# Refining a minibinder against an Activator of Hsp90 ATPase homologue

The target was a protein from Planctomycetota containing an Activator of Hsp90 ATPase homologue 1/2-like C-terminal domain, and the sequence used may cover just one domain of it. Its binding site combined aromatic and small polar side chains from helices, strands and loops with several charged ones.

Target sequence: MIKKILVEDNIATPPNRLWLILTMPAEVRRWFGAGEVTFEPRLNGEVRFRWTSASTKGQIVLWAPPTIFAIQFTPGARVEFWCDPLETGTRLVISSTVEGNDPAQAAELLNTWSACLDRIKARADLPKG

Starting minibinder, 63 residues: DDFFEPFFYMLFGEFRKYLEENDPDFKRYREGAKTPEGIKRYLKFLRKKYREYVRREEARRRR

Folding the sequences together gives this model.
Amino acid sequence: MIKKILVEDNIATPPNRLWLILTMPAEVRRWFGAGEVTFEPRLNGEVRFRWTSASTKGQIVLWAPPTIFAIQFTPGARVEFWCDPLETGTRLVISSTVEGNDPAQAAELLNTWSACLDRIKARADLPKG
Amino acid sequence: DDFFEPFFYMLFGEFRKYLEENDPDFKRYREGAKTPEGIKRYLKFLRKKYREYVRREEARRRR
Repeated sequence: MIKKILVEDNIATPPNRLWLILTMPAEVRRWFGAGEVTFEPRLNGEVRFRWTSASTKGQIVLWAPPTIFAIQFTPGARVEFWCDPLETGTRLVISSTVEGNDPAQAAELLNTWSACLDRIKARADLPKG
Repeated sequence: DDFFEPFFYMLFGEFRKYLEENDPDFKRYREGAKTPEGIKRYLKFLRKKYREYVRREEARRRR
């Protein structure tokens, strides 16, 4: 049985600005906490992240700016980013698959994506830079 | 950023494999992560082991 974790928050920026924060490689590097990033912003685009002692890759499997995109990591989870417009700002939802009945993996994923969401929100709260 | 890297490396790197193969306490801590208290202990354990892991990997790279 496949389960999901979901983190969400209201971000005080319009959907188009949030989309740039989510998808520009320099921005992705900052909120994902990677040293080097490849992010090809299109359906089937390559995604690659490198840290000091780790790397991962994936592919964009859903791409509908400025509303939703999804990454399939290889190996790993499918992660979806959904931008829902609000009267003032955007509701950001990040959702990730979790394998089976694995509370530890769910905790790892929740910690990871909650931290990313907090960084995205903090970045969005800065003046236009 | 120390807070986030251990969890990324658990999900996206060789760190999990390293712990599974080399750390005698890893399985027990991970299996105990079923309650809020167990999860806190597990995440703290991961942060500590990640710092040790990075130091080890940096030493190996000098060769």

The binder's first helix lay against target Phe32, Trp51 and Phe73 and along the target helix bearing Glu108, Thr112 and Arg119. Later parts of the binder reached target Asp102, Ala104 and Glu108.

All structures and outcomes here were computed, by evaluating the interface of each predicted complex, and none was measured. Each mutant added a pair of substitutions to the best design so far, so each outcome belongs to the pair.

## Around target Asp102, Ala104 and Glu108

The first mutant combined Phe12Asn and Arg30Leu. Binder Phe12 had rested against target Trp51, Thr56 and Phe73, while binder Arg30 had formed salt bridges with target Asp102 and Glu108 and touched Ala104. The binder bearing these substitutions was predicted to engage the target far less tightly than the starting design did.

No reliable pose emerged. The likely reason was that asparagine could not replace a large nonpolar ring, while uncharged leucine could not pair with carboxylates.

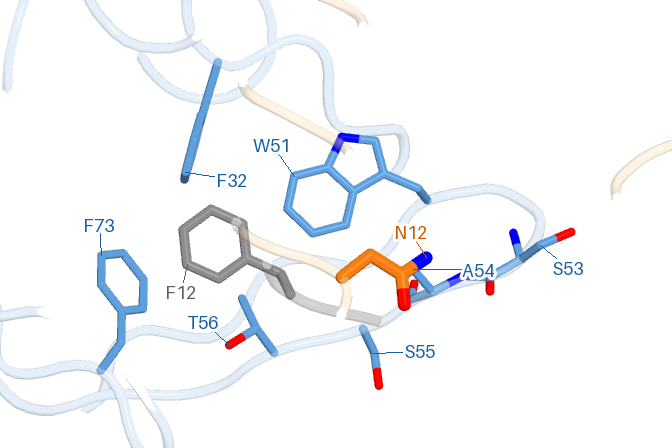
Phe12Asn, overlaid on the earlier pose, with the old side chain in gray, the new one in orange and target residues including Trp51, Thr56 and Phe73 in blue. Throughout, dashed lines are the polar contacts of just the one model drawn; a bond that most other predictions lack is treated as absent in the text.

Next came Arg30Glu and Ala33Met, which changed the salt-bridging arginine and a binder loop alanine that sat against target Ala104. I'd call this pair a heavy loser for predicted binding.

The binder could not be placed with confidence. Glutamate would bring a negative charge up to target Asp102 and Glu108, so repulsion was a plausible cause, and methionine may also have crowded the loop.

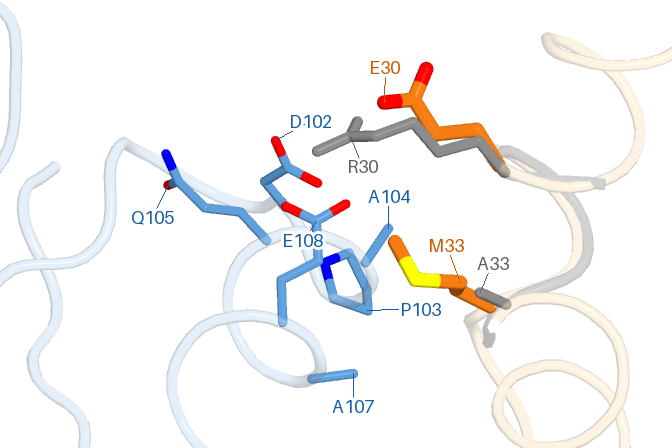
Arg30Glu and Ala33Met, overlaid on the earlier pose, near target Asp102, Ala104 and Glu108.

Ala33Val altered the same loop contact with target Ala104, alongside Arg47Tyr in the binder's fourth helix, where the arginine had only grazed target Asn111. With these substitutions, the prediction was that the binder might well bind less avidly.

Its pose was uncertain. Branched valine may have fitted less easily than alanine, or the loss of the arginine may have mattered, but the contacts did not settle the question.

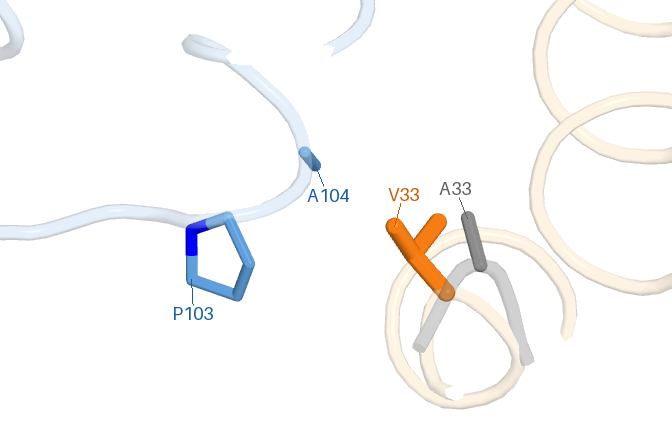
Ala33Val beside target Pro103 and Ala104.

Phe3Met and Ile39Thr replaced a binder loop residue that brushed target Ala115 and a fourth-helix residue that leaned on target Ala107. Relative to the starting design, still the best so far, this mutant was expected to bind worse.

There was no dependable pose to inspect. Threonine is smaller and more polar than isoleucine, so it may have weakened the contact with target Ala107 or the binder's own packing.

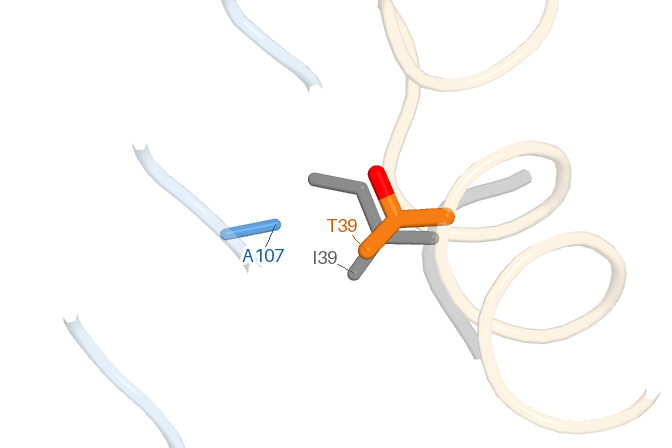
Ile39Thr beside target Ala107.

Met10Arg and Arg30Tyr both changed binder residues that met target Glu108, the methionine through packing and the arginine through a salt bridge. Their computed effect on binding was strongly unfavorable.

The complex was again poorly defined. Tyrosine can donate a hydrogen bond but has no positive charge, and a new arginine at binder position 10 apparently could not stand in for the one removed.

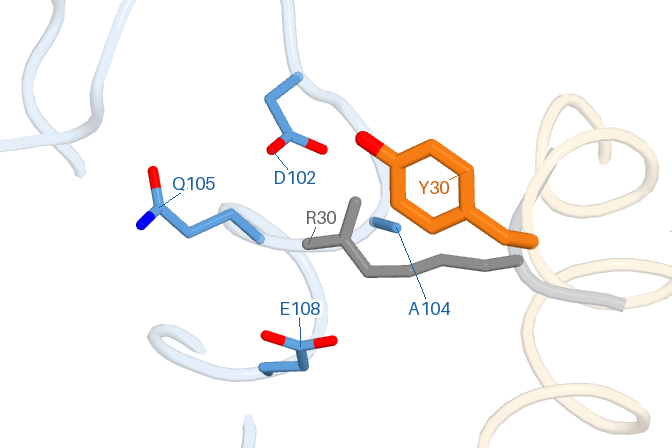
Arg30Tyr, overlaid on the earlier pose, near target Asp102, Ala104, Gln105 and Glu108.

## Along target Phe32, Trp51 and Thr112

Phe7Tyr and Phe8Leu changed neighbors in the binder's first helix. Phe7 had touched target Asn111, and Phe8 had nestled among target Phe32, Trp51, Thr112 and Cys116. For this mutant, the predicted strength of binding grew greatly, and both substitutions were carried forward.

Binder Tyr7 kept the contact with target Asn111 and also reached Glu108, polar surroundings that plausibly suited a ring with a hydroxyl. Binder Leu8 retained target Phe32, Trp51 and Thr112 but not Cys116, and its smaller side chain may have let the helix settle better. The gain came even though binder Asp1 lost its salt bridge to target Arg119 and binder Ile39 left target Ala107.

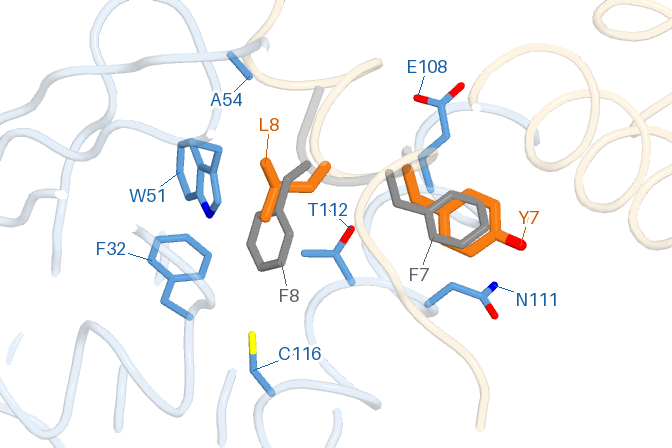
Phe7Tyr and Phe8Leu among target Phe32, Trp51, Glu108, Asn111 and Thr112.

The following mutant paired Phe4Glu with the reversion Leu8Phe. In the best design so far, binder Phe4 lay against target Phe32, Thr112, Ala115, Cys116 and Arg119, and binder Leu8 against target Phe32, Trp51 and Thr112. The binder bearing this pair was modelled as engaging the target much less tightly.

Binder Glu4 made no lasting contact, even with target Arg119, while Phe8 touched the same residues as the leucine had. Binder Ile39 regained target Ala107, but binder Tyr9 lost its packing and hydrogen bond with target Ser53. Putting a charge on a largely nonpolar patch probably accounted for part of the loss.

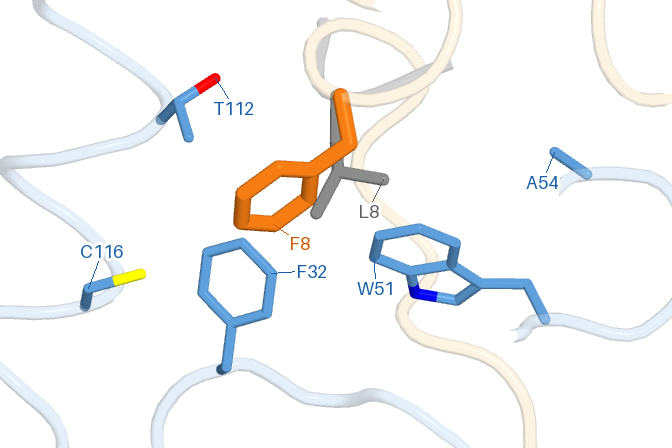
Leu8Phe among target Phe32, Trp51, Ala54, Thr112 and Cys116.

Phe4Leu and Leu8Phe changed the same binder residues, both of which had touched target Phe32 and Thr112. On the prediction, I'd call this mutant a loser by a wide margin.

It yielded no trustworthy pose. Nonpolar character alone may have been insufficient at binder position 4, although both this mutant and the previous one restored Phe8, which could also explain their losses.

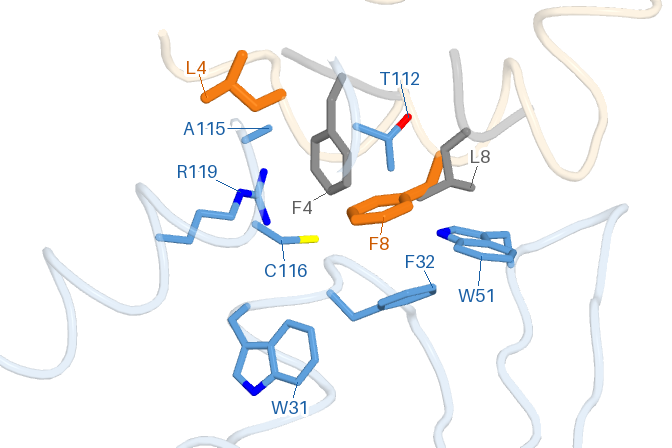
Phe4Leu and Leu8Phe near target Phe32, Trp51, Thr112, Ala115 and Arg119.

## Around target Ser53

Gly13Ser and Tyr53His changed a binder loop glycine that skimmed target Ser53 and Ala54 and a fourth-helix tyrosine that rested on target Ser53. With this pair, the binder was expected to bind far less avidly.

Its placement was unresolved. Glycine allows backbone angles that serine adopts less readily, so the turn after the first helix may have been strained, while the smaller histidine may have packed less well.

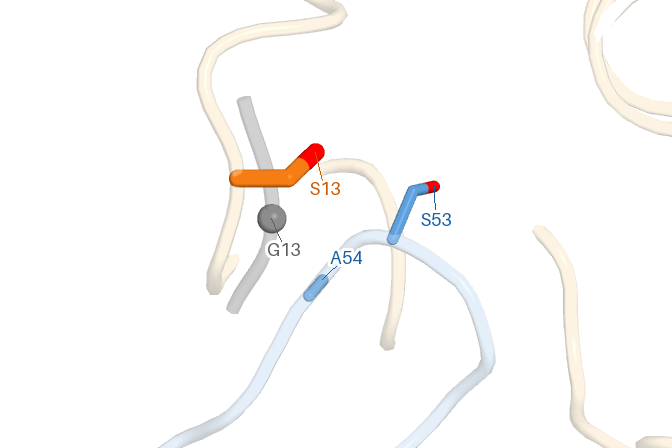
Gly13Ser beside target Ser53 and Ala54.

Phe4Gln changed the binder ring lying between target Phe32 and Arg119. It came with Tyr9Met, where the tyrosine had covered target Trp51, Ser53 and Ala54 and hydrogen-bonded to the backbone of Thr52 and Ser53. Relative to the best design so far, predicted binding was much worse.

Binder Gln4 made only glancing contact with target Phe32, Trp51 and Arg119. Binder Met9 still touched target Trp51 and Ala54 but lacked the hydrogen bonds. The loss probably reflected both thinner packing and the missing polar anchor.

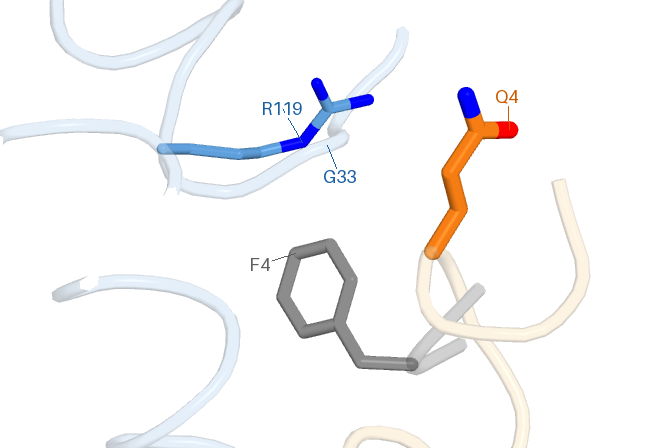
Phe4Gln near target Gly33 and Arg119, with the earlier binder overlaid on the new pose.

Arg30Leu was then paired with Glu57Lys. The arginine had bridged target Asp102 and Glu108, whereas the glutamate, in the binder's fourth helix, had scarcely reached target Ser53. The modelled effect on binding was highly unfavorable.

No convincing pose was found. Leucine, glutamate and tyrosine at binder position 30 had now all accompanied large losses, which pointed to the missing salt bridges as a shared cause.

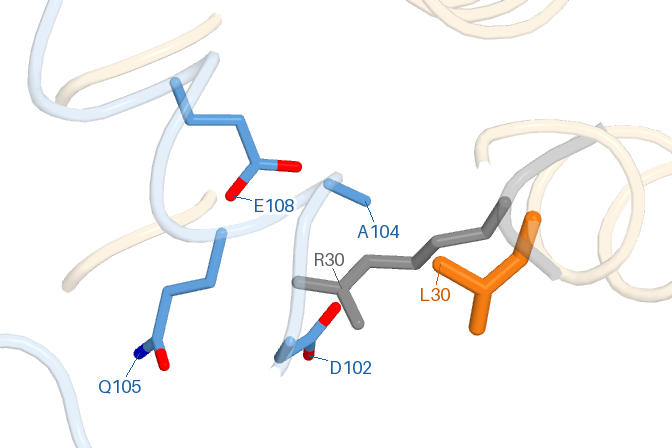
Arg30Leu near target Asp102, Ala104, Gln105 and Glu108.

## From target Gly33 and Arg119 to Glu108

Phe4Tyr and Glu5Arg lay at the start of the binder's first helix. Phe4 had covered the patch around target Phe32, Ala115 and Arg119, while binder Glu5 had no consistent partner. For this mutant, the computed strength of binding grew, and it became the best design so far.

Binder Tyr4 rested on a narrower patch, target Ala115 and Arg119. Binder Arg5 hydrogen-bonded to the backbone of target Gly33, and binder Asp2 gained a salt bridge with target Arg119. These polar links may have outweighed the reduced packing, with arginine's long side chain reaching a backbone group that glutamate had not engaged.

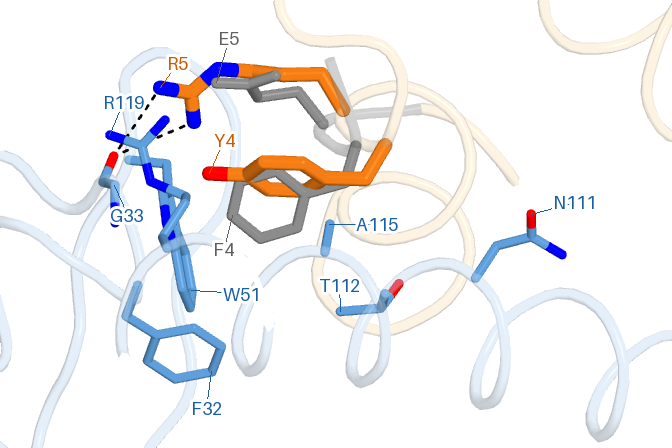
Phe4Tyr and Glu5Arg near target Phe32, Gly33, Ala115 and Arg119.

Tyr4Phe and Tyr42Phe each removed a hydroxyl. Binder Tyr4 had touched target Ala115 and Arg119, and binder Tyr42, in the fourth helix, had lain against target Ala104 and Glu108 and hydrogen-bonded to the latter. The binder bearing both was predicted to engage the target far less tightly than the best design so far did.

Its new contacts could not be read reliably. Phenylalanine's side chain cannot hydrogen-bond to target Glu108, which offered a likely explanation, though the change at binder position 4 may have contributed.

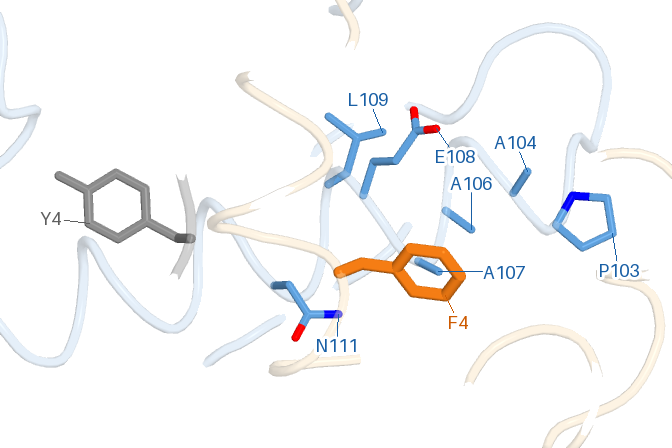
The mutant carrying Tyr4Phe, overlaid on the earlier pose, with target Ala104, Ala107, Glu108 and Asn111.

## The aromatic center and its flanks

Phe12Asn was next combined with Arg30Phe. Binder Phe12 had sat against target Trp51, Thr56 and Phe73, with a backbone-to-backbone hydrogen bond to Ser55, and binder Arg30 had paired with target Asp102 and Glu108. I'd call this mutant a major loser for modelled binding.

No pose was well supported. As in the first mutant, aromatic packing and charge pairing were probably lost together, and a ring at binder position 30 would restore neither.

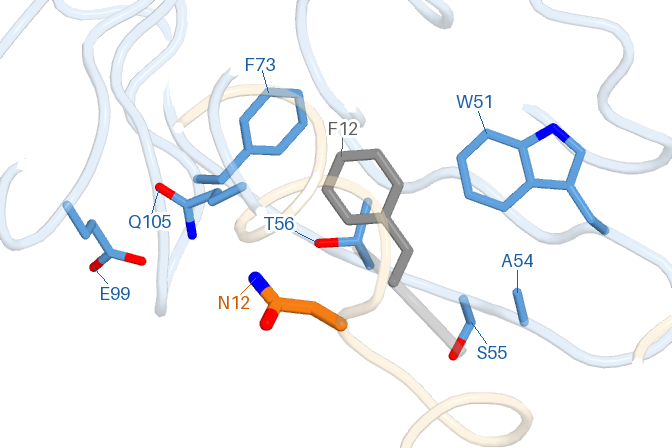
Phe12Asn, overlaid on the earlier pose, near target Trp51, Ser55, Thr56 and Phe73.

Leu8Gln and Tyr9Ala changed the middle of the binder's first helix. Leu8 had contacted target Phe32, Trp51 and Thr112, its backbone hydrogen-bonding to Thr112, while binder Tyr9 had held the target stretch from Trp51 to Ala54. With this pair, the prediction suggested much less avid binding.

Neither new residue kept a stable contact, the binder shifted, and its Asp2 lost the salt bridge to target Arg119. Polar glutamine and tiny alanine probably left too little nonpolar surface to seat the helix on target Trp51.

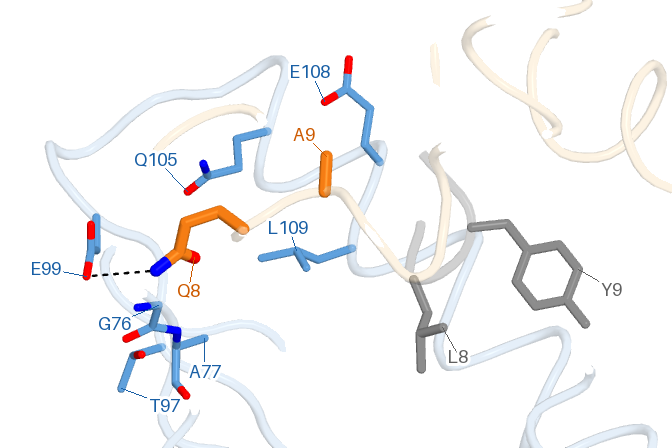
Leu8Gln and Tyr9Ala, with the earlier binder overlaid on the new pose, and target residues including Glu99, Gln105, Glu108 and Leu109.

Tyr4Phe and Ala33Val changed the binder's contacts on opposite flanks, with target Ala115 and Arg119 on one side and Ala104 on the other. Relative to the best design so far, this mutant was predicted to bind worse.

Binder Phe4 added target Thr112 and binder Val33 added target Pro103, but binder Leu8 no longer packed against target Thr112. The added contacts may have come at the expense of the central fit. This loss was milder than when Tyr4Phe accompanied Tyr42Phe, consistent with a role for the hydroxyl of binder Tyr42.

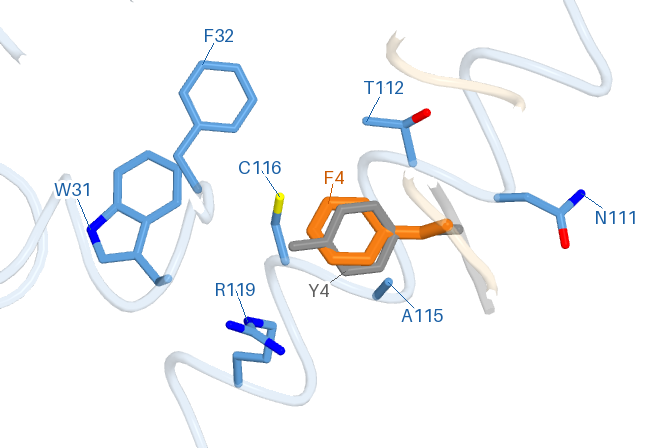
Tyr4Phe near target Phe32, Thr112, Ala115 and Arg119.

## The whole interface

The best design overall carried Phe4Tyr, Glu5Arg, Phe7Tyr and Phe8Leu, and was predicted to bind far better than the starting design, in a confidently modelled pose.

Final sequence: DDFYRPYLYMLFGEFRKYLEENDPDFKRYREGAKTPEGIKRYLKFLRKKYREYVRREEARRRR

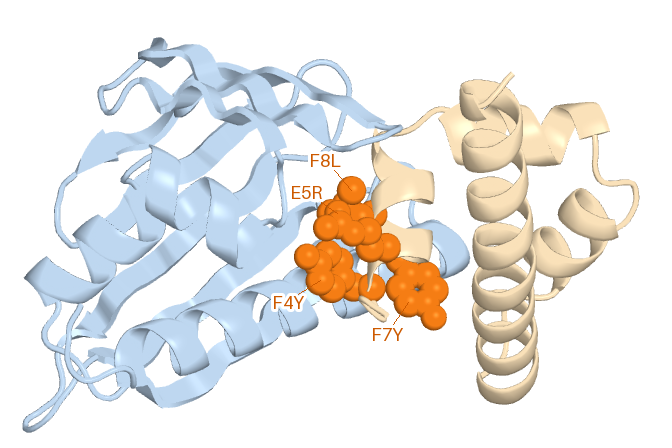
The final complex, with the target in pale blue, the binder in pale orange and side chains that differ from the start as orange spheres.

The predictions favored a binder whose first helix covered the target's nonpolar center: leucine at position 8 against target Phe32 and Trp51, tyrosine at 9 to pack and to hydrogen-bond with the target backbone, and phenylalanine at 12 against target Trp51 and Phe73. Binder Met10 and Leu11 completed this face, though Leu11 was never varied. Toward the edges they favored side chains with polar groups, namely tyrosines at binder positions 4 and 7 and arginine at 5, with binder Asp2 facing target Arg119.

At the target's acidic patch, they favored a positively charged arginine at binder position 30, a hydrogen-bonding tyrosine at 42 and a small alanine at 33. With the caution that every substitution was judged in a pair, the predictions argued against replacing binder Arg30, removing the ring at 4, 9 or 12, making position 8 polar, enlarging Gly13 or Ala33, or dropping the hydroxyl of Tyr42.